The target is a DUF2188 domain-containing protein from Sphingomonadales.

Target sequence: MTVYRYLTRTRIGKWYASLADAQRQANAIGAGFTEPNGDFVAYRGTILEMREKPPQREWARRKDQ

Starting minibinder: MSLREKLLKELSSLKELFLRLKKKMRSKANKQFFSQFINNSEDRIEETKKADDKDVEEYKIEFEEMKEPWMKSAKRVLKNQ

All structures and binding outcomes here are computed predictions, and none comes from an experiment.

Trial 1 is E64->M, which on its own appears neutral for predicted binding. E64, on the binder's helix 3, only grazes target R44, and methionine finds no lasting partner there. The position seems too peripheral for this swap to matter, and the starting design remains the current lead.

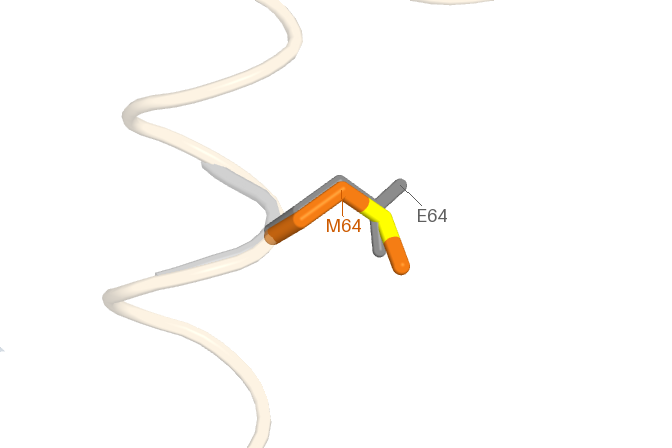
E64->M, with no target residue near enough to draw; close-ups show the old side chain in gray, the new one in orange and target residues in blue. Here and below, any dashes link polar atoms that lie close in one sampled model; the description keeps to bonds found in a majority of the models.

If I61->K is introduced, as in trial 2, binding is predicted to stay about the same. Lysine lies against target R9 from helix 3 just as isoleucine does, probably using the hydrocarbon part of its side chain. The salt bridge from binder E68 to target R44 disappears at no evident cost. The mutation is not kept.

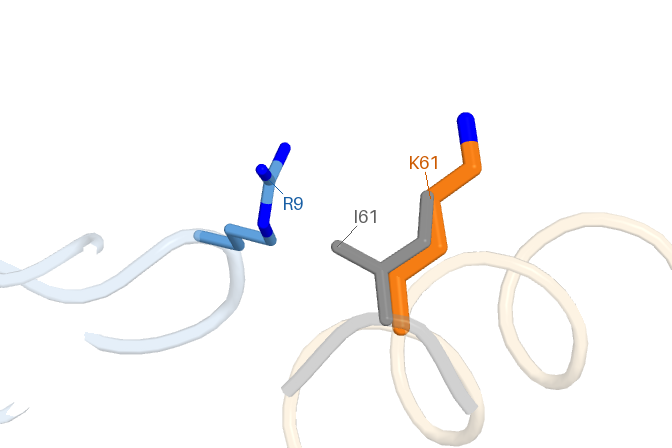
I61->K beside target R9.

The short version for trial 3, E47->D: likely no change in modelled binding. On helix 2, the shorter acid turns a glancing contact with target R11 into a salt bridge, while binder E68 loses its bridge to target R44. The gain and loss may offset each other, and the current lead stands.

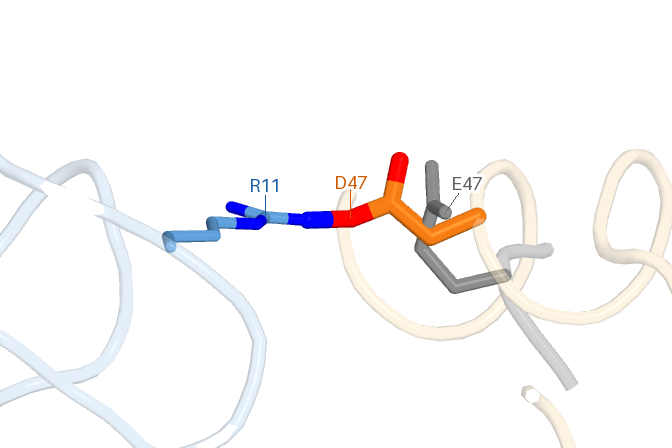
E47->D beside target R11.

Trial 4 sets E47->Y against the target: no predicted effect. Like glutamate, tyrosine only skims target R11. Binder Q36 gains contact with target F33, while binder E62 no longer rests on target T10 and binder E68 loses its bridge to target R44. Position 47 seems tolerant in this background, and E47 stays.

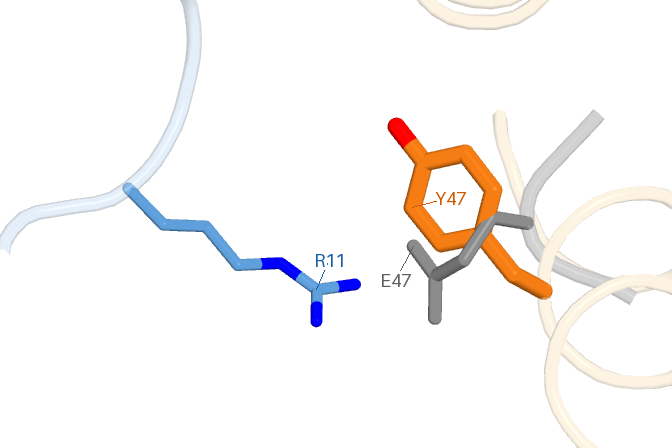
E47->Y with target R11.

Taken on its own, M66->S in trial 5 appears to leave predicted binding unchanged. Serine on helix 3 still touches target Y43 despite being much smaller. Binder Q36 settles against target N27 and F33, and binder D43 pairs with target R11, while binder E62 eases off target T10. These adjustments may make up for the lost bulk, but the mutation is not carried forward.

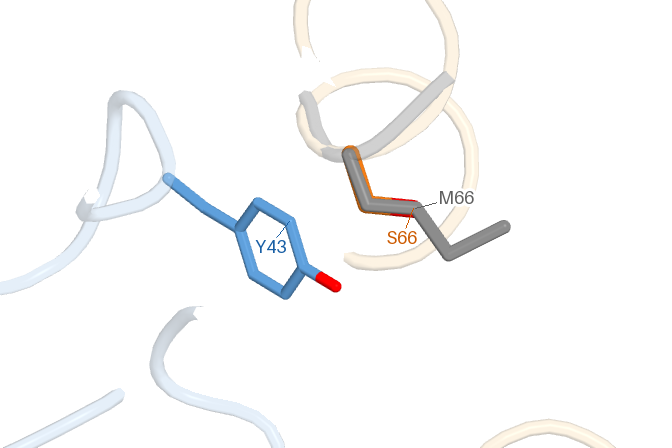
M66->S beside target Y43.

If F33->H, E58->D and R76->M are introduced together, as in trial 6, binding is predicted to weaken greatly. In the current lead, binder F33 on helix 2 nestles against target F33, E35 and P36. On helix 3, R76 forms a salt bridge with target E35, and E58 brushes target R9 and T10. The variant cannot be placed reliably on the target and is dropped. Disturbing both a hydrophobic contact and a charge pair around target E35 is a plausible cause, but this trial does not separate the mutations.

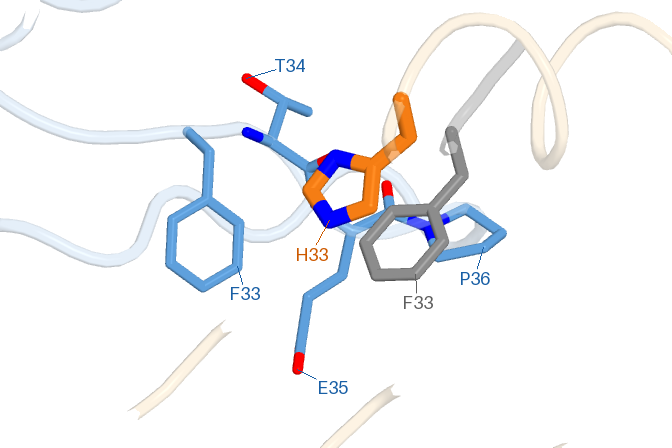
Binder F33->H with target F33, T34, E35 and P36, the variant overlaid on the earlier design's pose.

The short version for trial 7, E65->Q: binding is expected to hold steady. Glutamine on helix 3 still leans on target R44, but gives up the salt bridge to target R9 and the hydrogen bond to the backbone of target G45. Binder Q36 gains contact with target N27. The charge at position 65 appears dispensable here, and the current lead is unchanged.

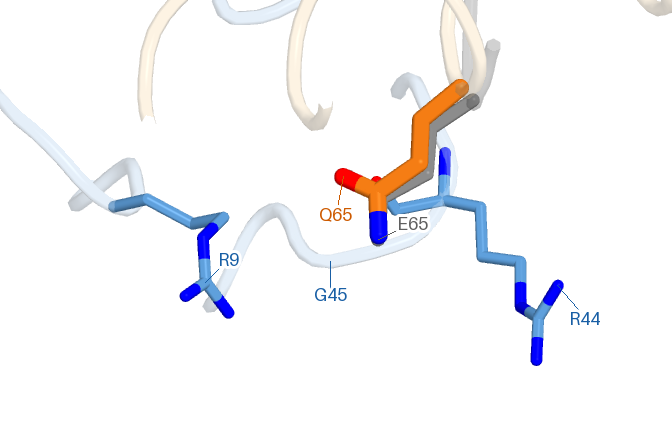
E65->Q among target R9, R44 and G45.

For P69->D in trial 8, the predicted effect on binding is neutral. The helix 3 proline rests on target F33 and Y43. Aspartate leaves the first, keeps the second, and engages target R44 through a salt bridge and a hydrogen bond to its backbone. Elsewhere, binder Q36 gains contact with target T34, while binder E62, E65 and S73 each give up some contact. The exchange looks roughly even, and P69 stays.

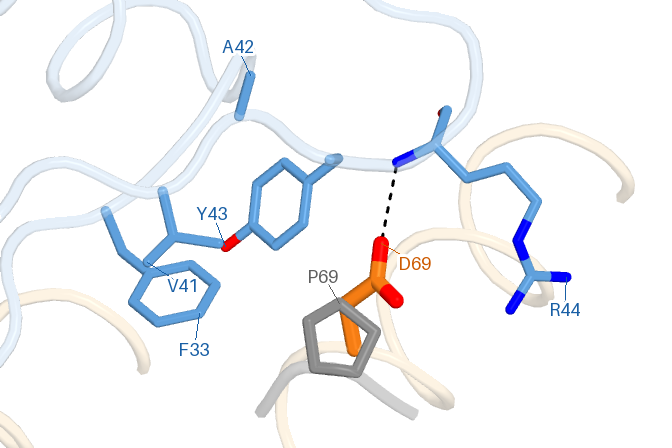
P69->D with target F33, V41, A42, Y43 and R44.

Taken on its own, M66->V in trial 9 appears binding-neutral in the prediction. Valine preserves the contact with target Y43. Binder R44 loses its hydrogen bond to the backbone of target G30, and binder Y59 and I61 come away from target T10 and R9, respectively, which suggests that these contacts are not essential. The current lead keeps methionine.

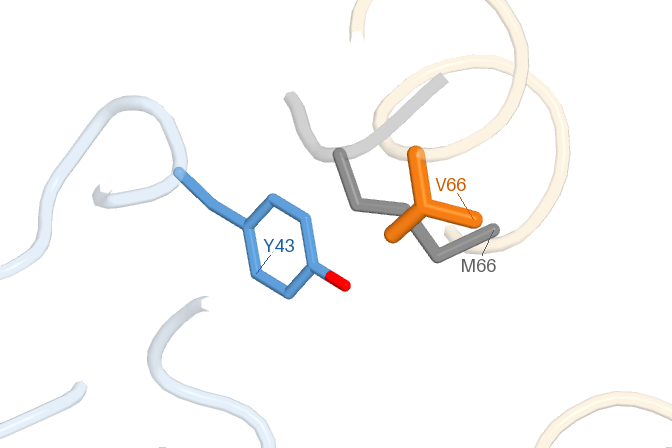
M66->V beside target Y43.

If F33->N is introduced into the binder, as in trial 10, binding is predicted to weaken. Phenylalanine covers target F33, E35 and P36, a patch where aromatic and proline rings offer a nonpolar surface. A small polar amide probably cannot replace that coverage, although the variant has no dependable bound structure to inspect. It is set aside.

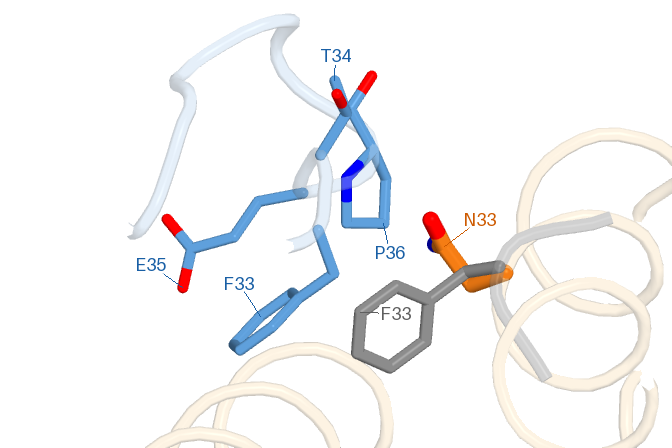
Binder F33->N superimposed on the earlier design's pose, with target F33, T34, E35 and P36.

The short version for trial 11, binder F33->P: much worse predicted binding. Again the binder's placement is uncertain. Proline removes the aromatic ring that meets target F33, E35 and P36, and, lacking a backbone NH, it may also distort helix 2. That could explain why it fares worse than asparagine. The current lead retains phenylalanine.

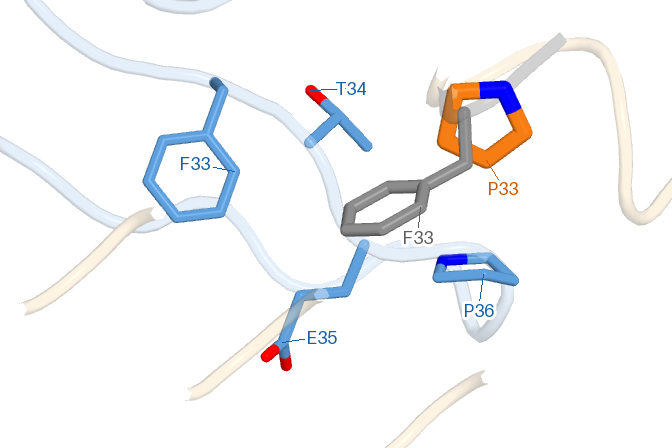
Binder F33->P superimposed on the earlier design's pose, with target F33, T34, E35 and P36.

Trial 12 sets N40->H against the target: strongly favorable for predicted binding. Asparagine on helix 2 hardly reaches target G30 and Y43. Histidine sits against both and hydrogen-bonds to target Y43 and to the side chain and backbone of target N27. Binder Q36 also closes onto target F33 and T34, and binder D43 gains a salt bridge with target R11. The larger ring, able to donate and accept hydrogen bonds, seems to fill an underused polar site. This variant becomes the current lead.

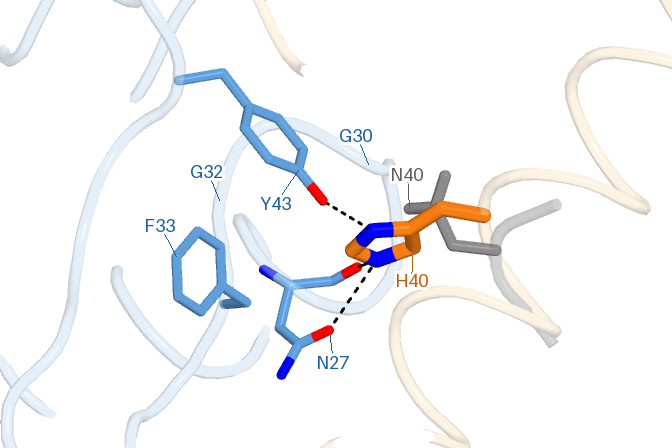
N40->H among target N27, G30, G32, F33 and Y43.

Added on its own to that design, E65->D in trial 13 appears to favor modelled binding. Aspartate keeps the salt bridge with target R9 and the contact with target R44, and its backbone now hydrogen-bonds to the backbone of that R44. Binder E62 loses its packing against target T10 and its hydrogen bond to that residue's backbone. The shorter side chain may let helix 3 approach the target loop more closely in this background. D65 joins H40 in the current lead.

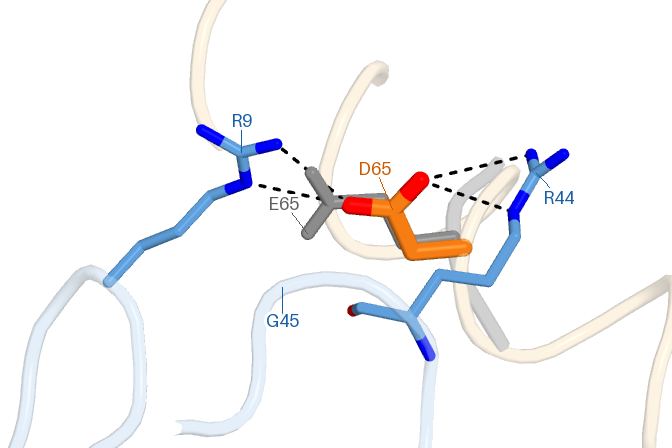
E65->D among target R9, R44 and G45.

If M66->Q is introduced, as in trial 14, binding is predicted to weaken sharply. Glutamine still meets target Y43 and adds a hydrogen bond to the backbone of target G30, but binder D43 loses its bridge to target R11 and binder D65 its backbone bond to target R44. Serine and valine are tolerated in the starting design, so polarity alone is a poor explanation. A long polar side chain may instead fit badly where binder H40 now engages target G30 and Y43. M66 stays.

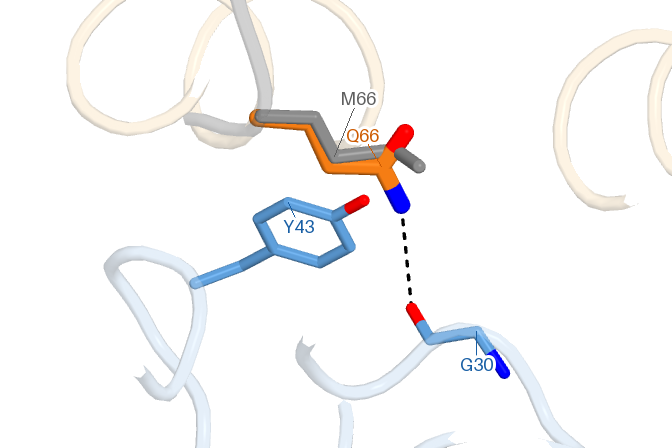
M66->Q with target G30 and Y43.

The short version for trial 15, which combines Q36->S, E47->V and E62->W: far weaker expected binding. Serine on helix 2 gives up glutamine's hold on target N27, F33 and T34, and valine removes the salt bridge that E47 now makes with target R11. Tryptophan trades faint contacts with target T8, R9 and T10 for contact with target Y43 and a hydrogen bond to the backbone of target G30. Binder H40 loses target N27 and G30, perhaps through crowding by tryptophan or loss of support from position 36. No single mutation can be blamed, and none is kept.

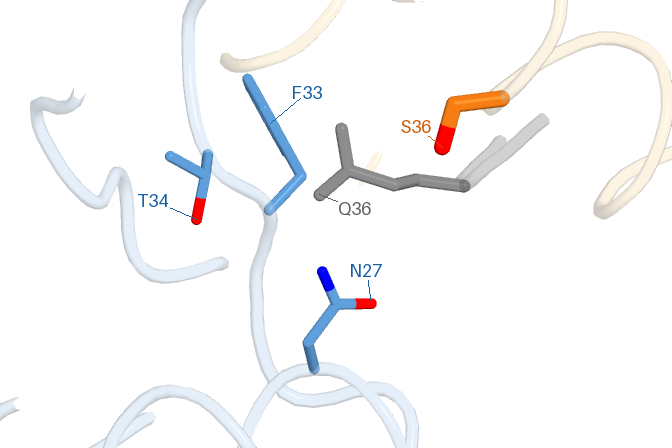
Q36->S with target N27, F33 and T34.

For Q36->K in trial 16, the predicted effect on binding is unfavorable. Glutamine hydrogen-bonds to target N27 and the backbone of target T34, whereas lysine finds no stable partner. Binder H40 also loses its hydrogen bonds to target N27, and binder F37 parts from target F33. The site seems to suit a neutral amide that both donates and accepts hydrogen bonds, and lysine's charged tip can only donate. The current lead stands.

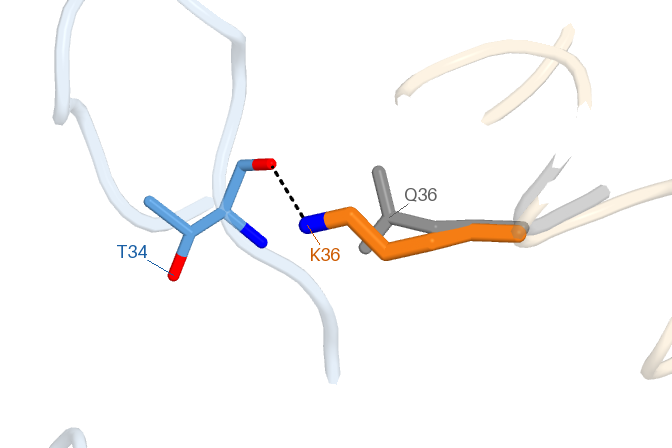
Q36->K with target T34, the old binder overlaid on the new pose.

Taken on its own, Q36->R in trial 17 appears to disfavor predicted binding heavily. Arginine retains the hydrogen bond to the backbone of target T34 but none of glutamine's other contacts, and binder H40 lets go of target N27 and G30. Every variant at position 36 breaks the bonds between binder H40 and target N27, suggesting that binder Q36 and H40 work as a pair. Glutamine stays.

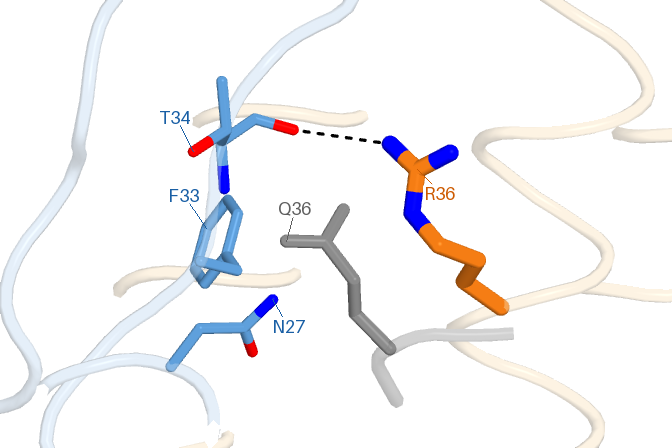
Q36->R with target N27, F33 and T34.

If H40->M, D43->E and E62->S are introduced together, as in trial 18, binding is expected to weaken. Methionine cannot reproduce histidine's hydrogen bonds and merely grazes target Y43. Binder E43 does not keep the bridge to target R11, and binder S62 loses an already faint contact with the same loop. Binder Q36 and F37 also stop resting on target T34 and F33, respectively. Given trial 12, losing histidine is the likeliest cause, though it is not isolated here. The variant is dropped.

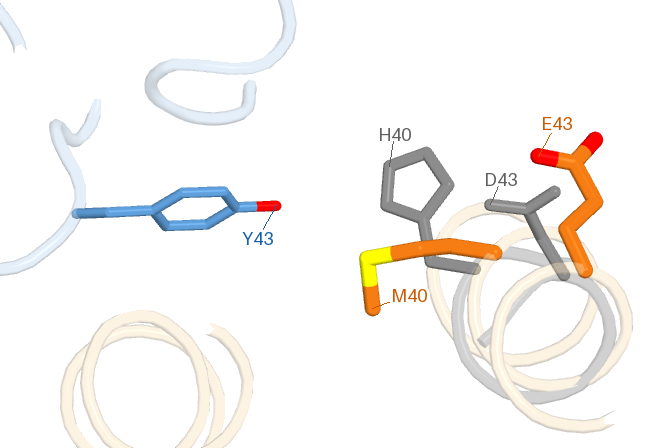
H40->M and D43->E with target Y43, the old binder overlaid on the new pose.

The short version for trial 19, which combines E58->V, D65->E and W70->Q on helix 3: likely better modelled binding. Valine lies against target R9 as E58 does. The restored E65 keeps aspartate's contacts, including the backbone bond to target R44, so that bond does not require the shorter acid. Glutamine gives up tryptophan's contact with target F33 but still touches and hydrogen-bonds to target Y43. Binder E62 gains hydrogen bonds to the backbones of target R9 and T10, which hints at better seating of the helix, though no one mutation can take the credit. All three are carried forward.

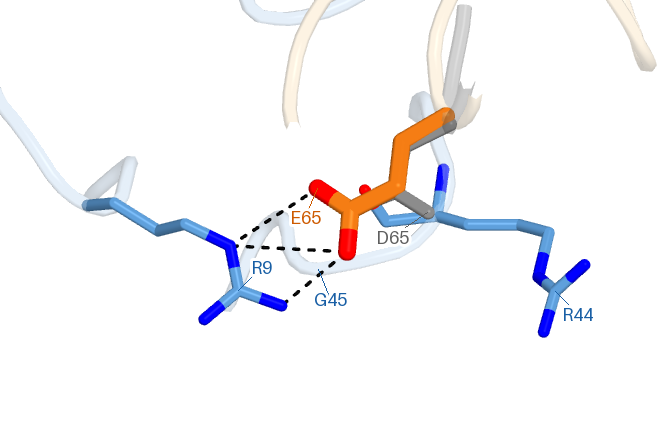
D65->E among target R9, R44 and G45.

The best design overall is that of trial 19, which differs from the start by N40->H, E58->V and W70->Q. Its predicted binding is far better than that of the starting design, and its interface is modelled with confidence.

Final sequence: MSLREKLLKELSSLKELFLRLKKKMRSKANKQFFSQFINHSEDRIEETKKADDKDVEVYKIEFEEMKEPQMKSAKRVLKNQ

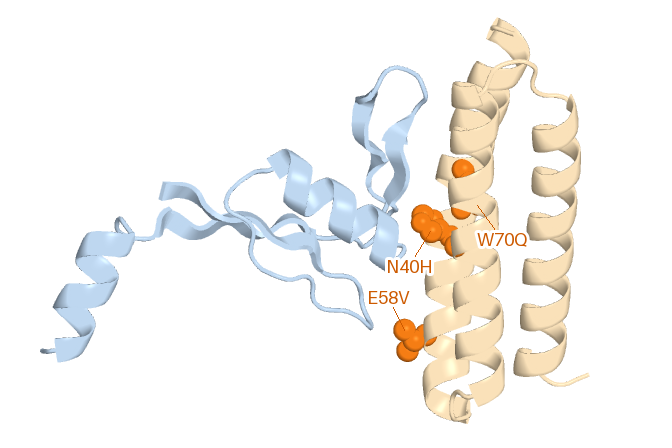
The whole final complex, with the target in pale blue, the binder in pale orange and side chains that differ from the start as orange spheres.

The predictions favor a binder anchored by positions 33, 36 and 40 of helix 2. They prefer phenylalanine at 33 to cover target F33, E35 and P36, glutamine at 36 to bond with target N27 and the T34 backbone, and histidine at 40 to link target N27, G30 and Y43. Histidine there gives the largest gain from any single mutation. Binder F37 adds hydrophobic contact with target F33.

On helix 3, the favored design surrounds target Y43 with binder M66, P69 and Q70, so a large aromatic residue at 70 does not appear necessary. Binder E62 bonds to the backbone of target R9 and T10, while binder S73 and R76 engage target E35. Acids face the target's arginines, with binder D43 and E47 at R11, binder E65 at R9 and binder E68 at R44. These salt bridges look secondary, since they come and go in variants whose predicted binding hardly changes, and binder positions 47, 61, 64, 65 and 69 all tolerate substitution in the starting design.

The predictions argue against asparagine or proline at binder position 33, long positive side chains at 36, and glutamine at 66 alongside H40. They also suggest avoiding any combination that pulls binder Q36 and H40 away from target N27, even when it adds a hydrogen bond somewhere else.